# Shaping a nanobody against an archaeal MarR-type domain

The binder covers a largely helical surface where hydrophobic side chains lie among charged ones. It belongs to an archaeal HTH marR-type domain-containing protein.

Target sequence: MKKRESLVLDEKDDKAVQIFTDLGMPKNMAKTLLYLSQVPECKSVDIEQCANMRQPEVSNTINELRRRGWVKKRDLKKKSKGRPIHIYKPTTNLSEIIKTFEQEKLKEIECVKNDISELKNIIASR

Starting nanobody: QVQLVESGGGLVQAGGSLRLSCAASERLFGIRARGWFRQAPGKEREFVAAINLALDTTDYADSVKGRFTISRDNNKNTISLQMNSLKPEDTAVYYCAAGRRSLFIGLREYYNHWGQGTQVTVSS

The predicted pose of the binder on its target:
């Protein structure tokens, strides 16, 4: 299925970004992920425009997404002289990414439950 | 206020090793991540390595994988970064950090406590 390149996310995407943010994902990362899920691949400049980010911020965000295994990078060398063009592509669909994110979030919640249980034990031992 | 204090920085020849340590001034309750970041002159602070305390895992920047090892001691107030096979590109101020989130532990924005930094200089 072909998707149109978009520099601006729609209202459904904005709601998804807000939910991701409330769950602990940085806003710019959520925007980047939503954008990447709607295109087959993109360049750094597309992410800069979509998320209104400077190149160091794009690089930092992409490196975290790559570390998590959600985005891959390849370099496209030009025939003429110049820096390589960085091309980014999702490694899987958004549904699988949400499943992984959910599992990690539930683990974080379990840590909170364990902290509360420990506090109760400390107070009970008085 | 939690204070993080780095030690172990210095000058080393390329190919050498250093071990950085980071002590916390008090117990770190509610912390889900401990990590190291670094900043070279004129560059943004970048992720080096971290321990995800919720998943009980470690993670490393691509540039240091296989050369650096992050660890914590039994009391959990001190983390260390063993840096082997050092290169001039590793020259930077190294900061330790602690965060309350276990998600996205490579992002500096998720760390709530930072040390003052220790200089590591690798000469050729």

Every structure and outcome here comes from computational prediction, with no binding measured. Numbering is sequential along each chain, not an antibody scheme. Substitutions always belong to the binder, and each mutant is compared with the reference, the best design so far.

## 1. L107H

What does L107H do in CDR3, where leucine rests against target Pro26, Met29 and Glu64? Computed binding goes up, and this mutant becomes the reference. Histidine gives up Met29 but hydrogen-bonds to Glu64, while binder Gly106 loses its bond to that glutamate. A polar ring may suit this acidic neighbor.

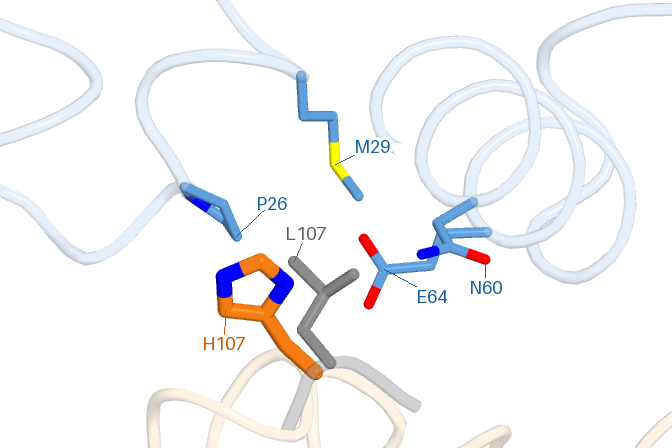
L107H beside target Pro26, Met29, Asn60 and Glu64, with the old side chain gray, the new one orange and target residues blue. Dashes in these pictures mark polar contacts in a single prediction; only those that persist from model to model count as bonds in the text.

## 2. Y110M

How does Y110M fare, replacing a CDR3 tyrosine that touches target Pro26 and hydrogen-bonds to the Gly24 backbone? Predicted affinity decreases sharply. No reliable complex emerges, possibly because this reference depends on the tyrosine's hydroxyl.

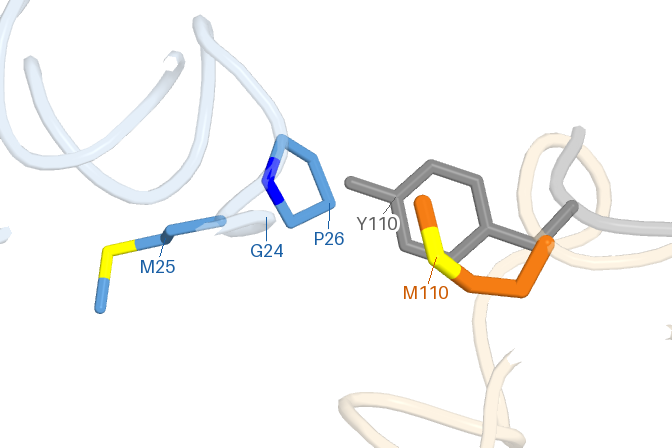
Y110M with target Gly24, Met25 and Pro26.

## 3. L103S/F104W

In CDR3, Leu103 lies along target Glu104, Lys105 and Glu108, and Phe104 nestles among target Met25, Pro26, Met29, Trp70 and Phe101. What follows from L103S/F104W? The mutant is a far poorer predicted binder. Its placement is uncertain; either lost hydrophobic surface or the larger ring could be responsible.

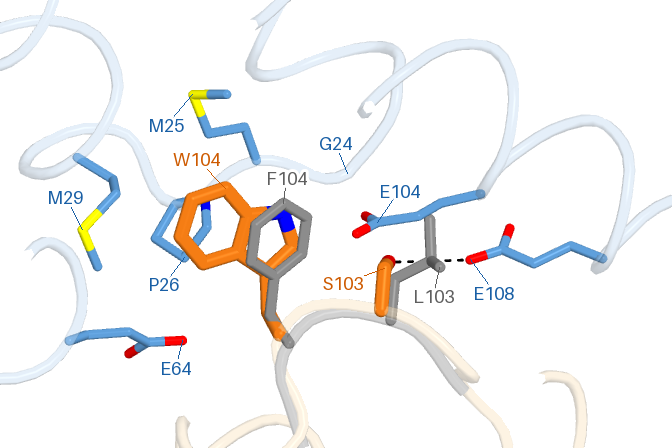
L103S/F104W near target Pro26, Met29, Glu104 and Glu108.

## 4. A54S/D59Y/F104I

What about A54S/D59Y/F104I? In CDR2, Ala54 grazes target Cys111 and Asp59 forms a salt bridge with target Arg67, while Phe104 occupies its hydrophobic pocket. Computed binding goes down steeply, leaving no dependable structure. Isoleucine may fill the pocket poorly, though the substitutions cannot be separated.

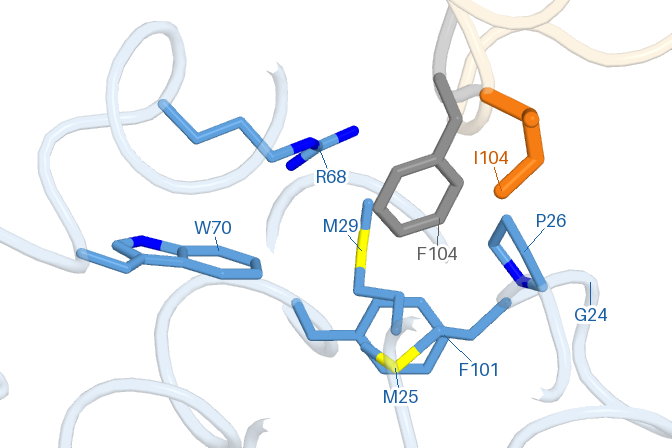
F104I among target Met25, Pro26, Met29, Trp70 and Phe101.

## 5. I105Q

Does I105Q matter, when CDR3's Ile105 has no lasting target contact? It is predicted to diminish binding greatly, and the model cannot settle on a complex. Contacts do not explain this; isoleucine may support the loop's shape.

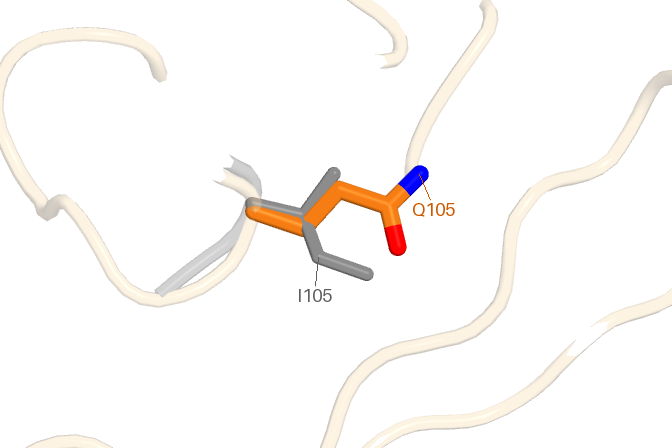
I105Q, with no target residue close enough to draw.

## 6. A54V/S102Y

What happens with A54V/S102Y, which enlarges both the alanine near target Cys111 and a CDR3 serine hydrogen-bonded to target Glu108? Predicted affinity decreases. The binding geometry is unresolved, so losing the serine's bond is only a possible cause.

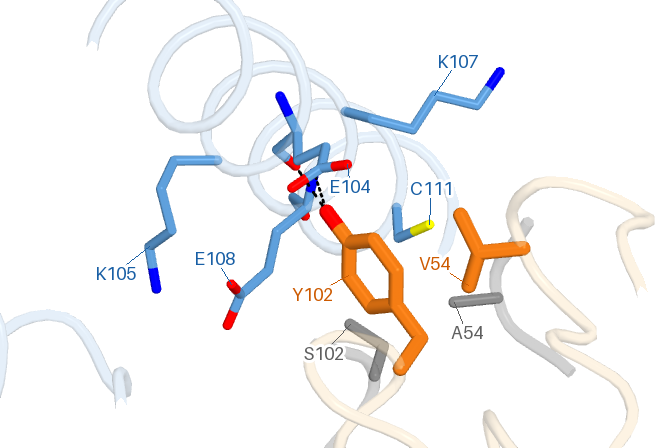
A54V/S102Y near target Glu104, Lys107, Glu108 and Cys111.

## 7. R101H/S102Y/I105Q

CDR3's Arg101 brushes target Gly24, Ser102 bonds to target Glu108, and Ile105 has no steady partner. How does R101H/S102Y/I105Q perform? It is a much poorer predicted binder, with no trustworthy placement. I105Q alone does similar damage, so little can be learned about its companions.

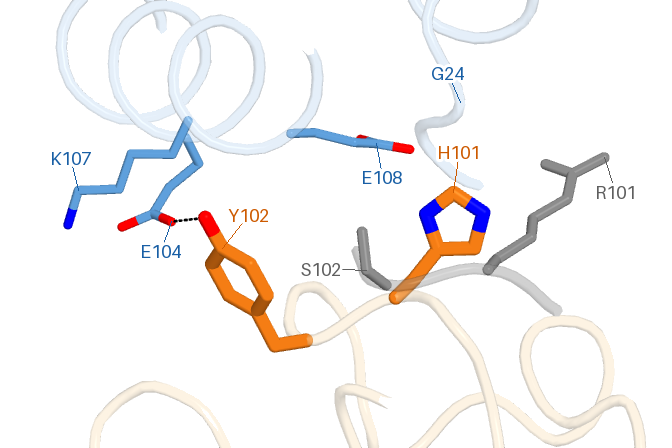
R101H/S102Y near target Gly24, Glu104, Lys107 and Glu108.

## 8. L103M/N112D

What comes of L103M/N112D in CDR3, where Leu103 meets target Glu104, Lys105 and Glu108 and Asn112 makes no regular contact? The pair is predicted to boost binding and joins the reference. Methionine keeps those neighbors and also reaches target Phe101, plausibly through its longer, flexible chain. Asp112 stays off the interface, but an indirect contribution remains possible.

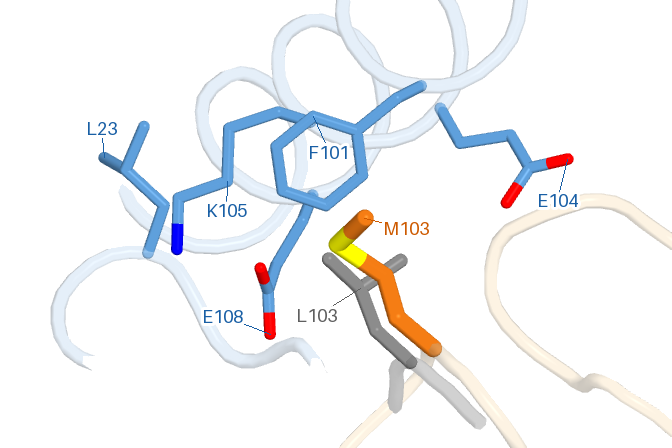
L103M with target Phe101, Glu104, Lys105 and Glu108.

## 9. L55T/D59G/R101M

CDR2's Leu55 leans on target Lys107, Asp59 pairs with target Arg67, and Arg101 skims target Gly24. What does L55T/D59G/R101M bring? Computed binding goes down markedly. No convincing complex forms; trimming both CDR2 side chains may remove too much support.

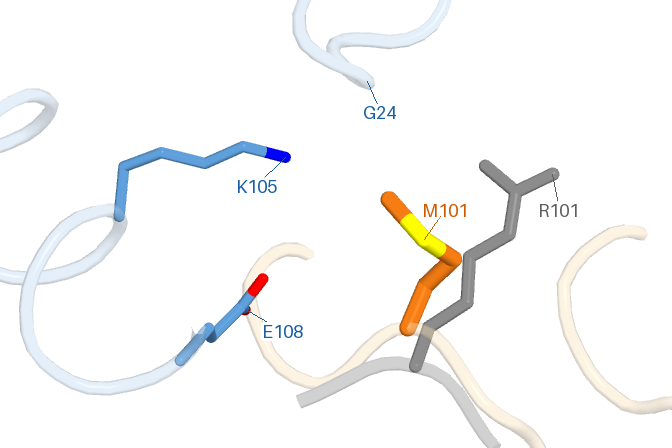
R101M near target Gly24, Lys105 and Glu108.

## 10. R101H/H107L/Y110M

What is the effect of R101H/H107L/Y110M? Arg101 lies at the edge of target Gly24, His107 bonds to target Glu64, and Tyr110 bonds to the Gly24 backbone. Predicted affinity increases, and all three substitutions are carried forward.

His101 lightly contacts target Lys105 and Glu108, Leu107 meets target Pro26, Asn60 and Glu64, and Met110 holds Pro26. Framework Glu44 gains a salt bridge to target Arg54, although binder Asp59 now approaches the like-charged Glu64. Since Y110M alone lowered predicted binding, its effect apparently depends on the surrounding residues.

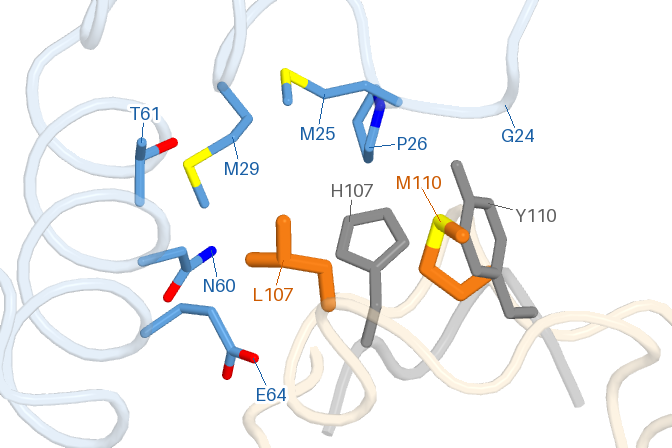
H107L/Y110M beside target Gly24, Pro26, Asn60 and Glu64.

## 11. H101E/M103L/M110Y

His101 now borders target Lys105 and Glu108, Met103 touches target Phe101 and Glu104, and Met110 covers target Pro26. Where does H101E/M103L/M110Y lead? To a far poorer predicted binder. Leucine keeps methionine's partners and tyrosine regains its bond to target Gly24, but Glu101 sits near target Glu108 and binder Glu44 loses its salt bridge. Charge repulsion is a plausible contributor.

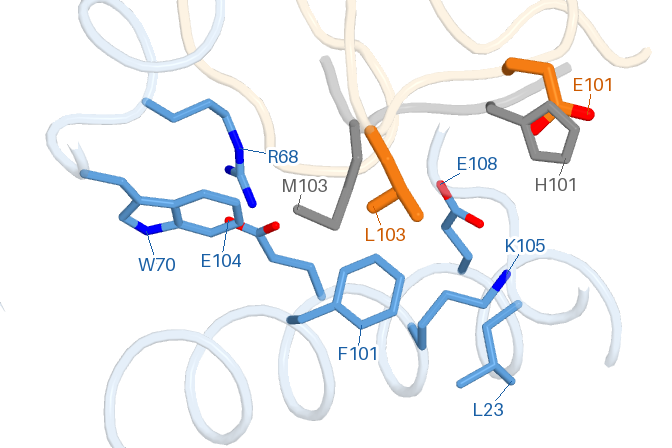
H101E/M103L near target Phe101, Glu104, Lys105 and Glu108.

## 12. F104Q

What does F104Q do to the pocket where phenylalanine meets target Met25, Pro26, Met29, Trp70 and Phe101? Computed binding goes down dramatically. Glutamine retains target Pro26, Met29 and Glu64 but loses Met25, Arg68, Trp70 and Phe101. This lone substitution suggests that a polar amide cannot replace the ring's hydrophobic contacts.

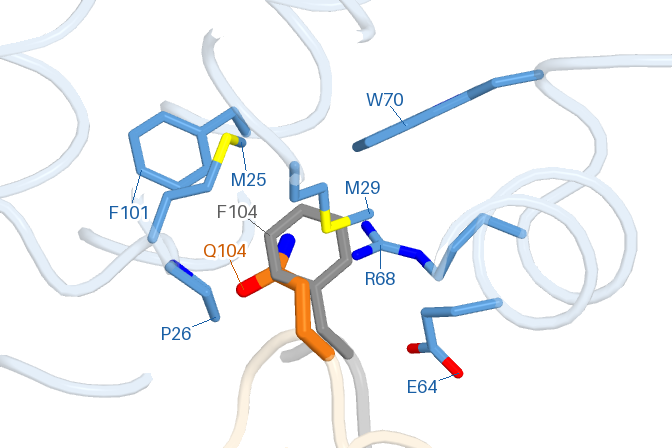
F104Q among target Met25, Pro26, Met29, Trp70 and Phe101.

## 13. A54V/D59P

Ala54 just reaches target Lys107, while Asp59 bridges to target Arg67 but lies close to target Glu64. How does A54V/D59P turn out? It is a better predicted binder and becomes the reference. Valine fits against target Lys107 and Cys111; proline only skims Arg67. Added hydrophobic contact, relief of repulsion, or both may outweigh the lost salt bridge.

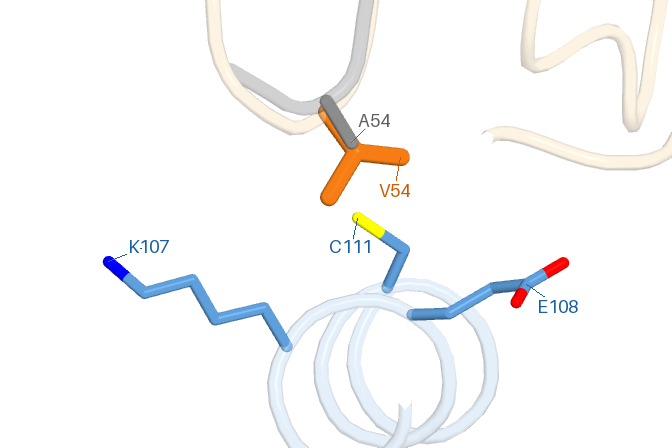
A54V beside target Lys107, Glu108 and Cys111.

## 14. F104W/L107R/M110Y

Phe104 fills the pocket, and Leu107 and Met110 both rest on target Pro26. What results from F104W/L107R/M110Y? Predicted affinity decreases substantially. Tryptophan keeps the pocket contacts and, like tyrosine, bonds to the target's Gly24 backbone. However, arginine loses target Asn60 and Glu64, binder Ile105 loses its backbone bond to Glu64, and binder Leu55 leaves target Lys107. The bulkier residues may displace the loops.

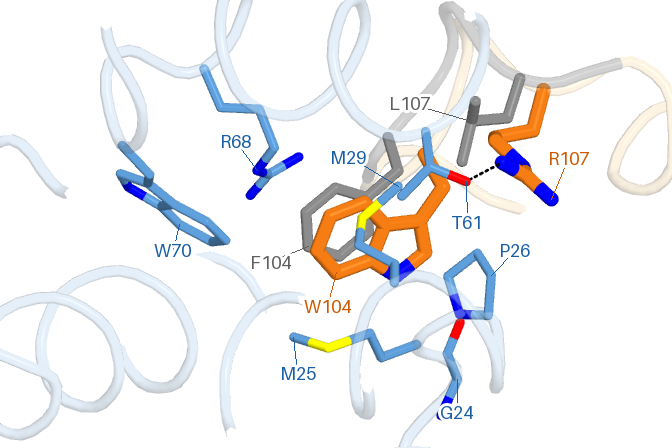
F104W/L107R with target Gly24, Pro26, Met29 and Trp70.

## 15. L55G/S102Y

What does L55G/S102Y change, given that Leu55 contacts target Glu104 and Lys107 and Ser102 grazes target Glu108? It is predicted to diminish binding severely. Tyrosine lies against all three and bonds to the Glu104 backbone, while glycine has no stable contact. The ring apparently cannot make up for the missing leucine.

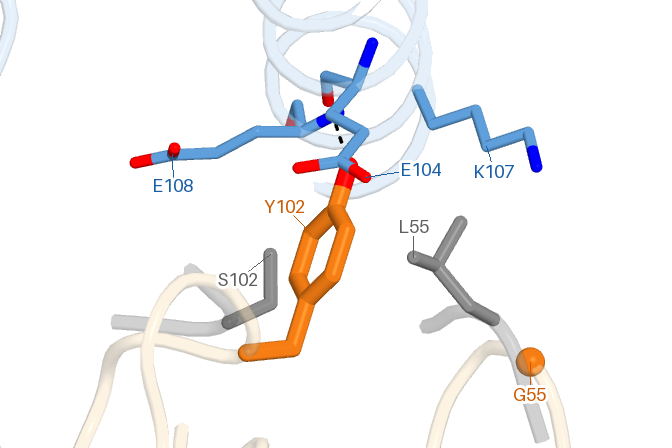
L55G/S102Y beside target Glu104, Lys107 and Glu108.

## 16. P59D/S102Y/I105Q

Pro59 sits lightly against target Arg67, Ser102 against target Glu108, and Ile105's backbone bonds to target Glu64. How does P59D/S102Y/I105Q compare? Computed binding goes down. Aspartate restores the salt bridge, glutamine keeps the backbone bond, and tyrosine engages target Glu104 and Glu108. Yet binder Leu55 loses target Glu104 and Lys107, hinting that tyrosine competes for its space.

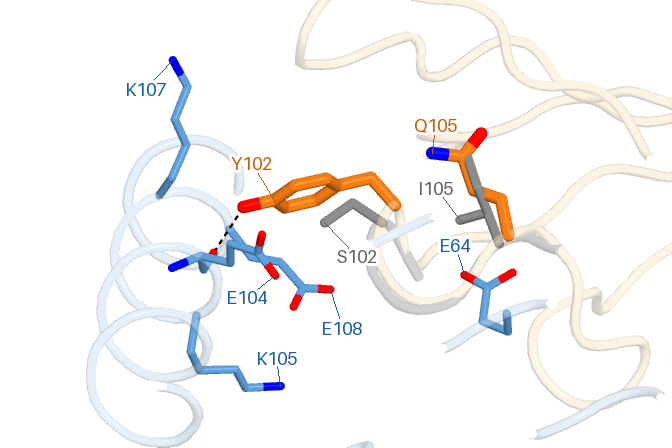
S102Y/I105Q near target Glu64, Glu104, Lys107 and Glu108.

## What this target wants

The best design is mutant 13, carrying A54V/D59P/R101H/L103M/Y110M/N112D. It is a far better predicted binder than the start, with a confidently modelled interface.

Final nanobody: QVQLVESGGGLVQAGGSLRLSCAASERLFGIRARGWFRQAPGKEREFVAAINLVLDTTPYADSVKGRFTISRDNNKNTISLQMNSLKPEDTAVYYCAAGRHSMFIGLREMYDHWGQGTQVTVSS

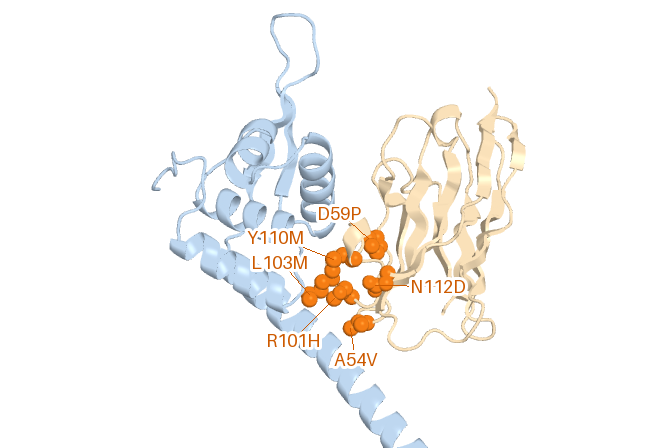
The final complex, with the target pale blue, the binder pale orange and side chains that differ from the start as orange spheres.

The predictions favor a hydrophobic CDR3 centered on Phe104, in the pocket of target Met25, Pro26, Met29, Trp70 and Phe101. Around it, Met103 reaches target Phe101, Leu107 and Met110 cover target Pro26, and the backbones of Ile105 and Gly106 bond to target Glu64. Positions 107 and 110 depend on context, with histidine and tyrosine, respectively, favored in earlier designs.

In CDR2, the predictions favor nonpolar Val54 and Leu55 against target Lys107, alongside uncharged Pro59. Binder Arg32, Glu44 and Asp62 form salt bridges with target Asp115, Arg54 and Arg66, and binder Phe47 rests on target Arg67, though none of these binder positions was varied.

The predictions argue most directly against glutamine at binder position 104 or 105. Other replacements of Phe104, a smaller residue at 55, tyrosine at 102 and glutamate at 101 also look unfavorable, but were tested only in combinations.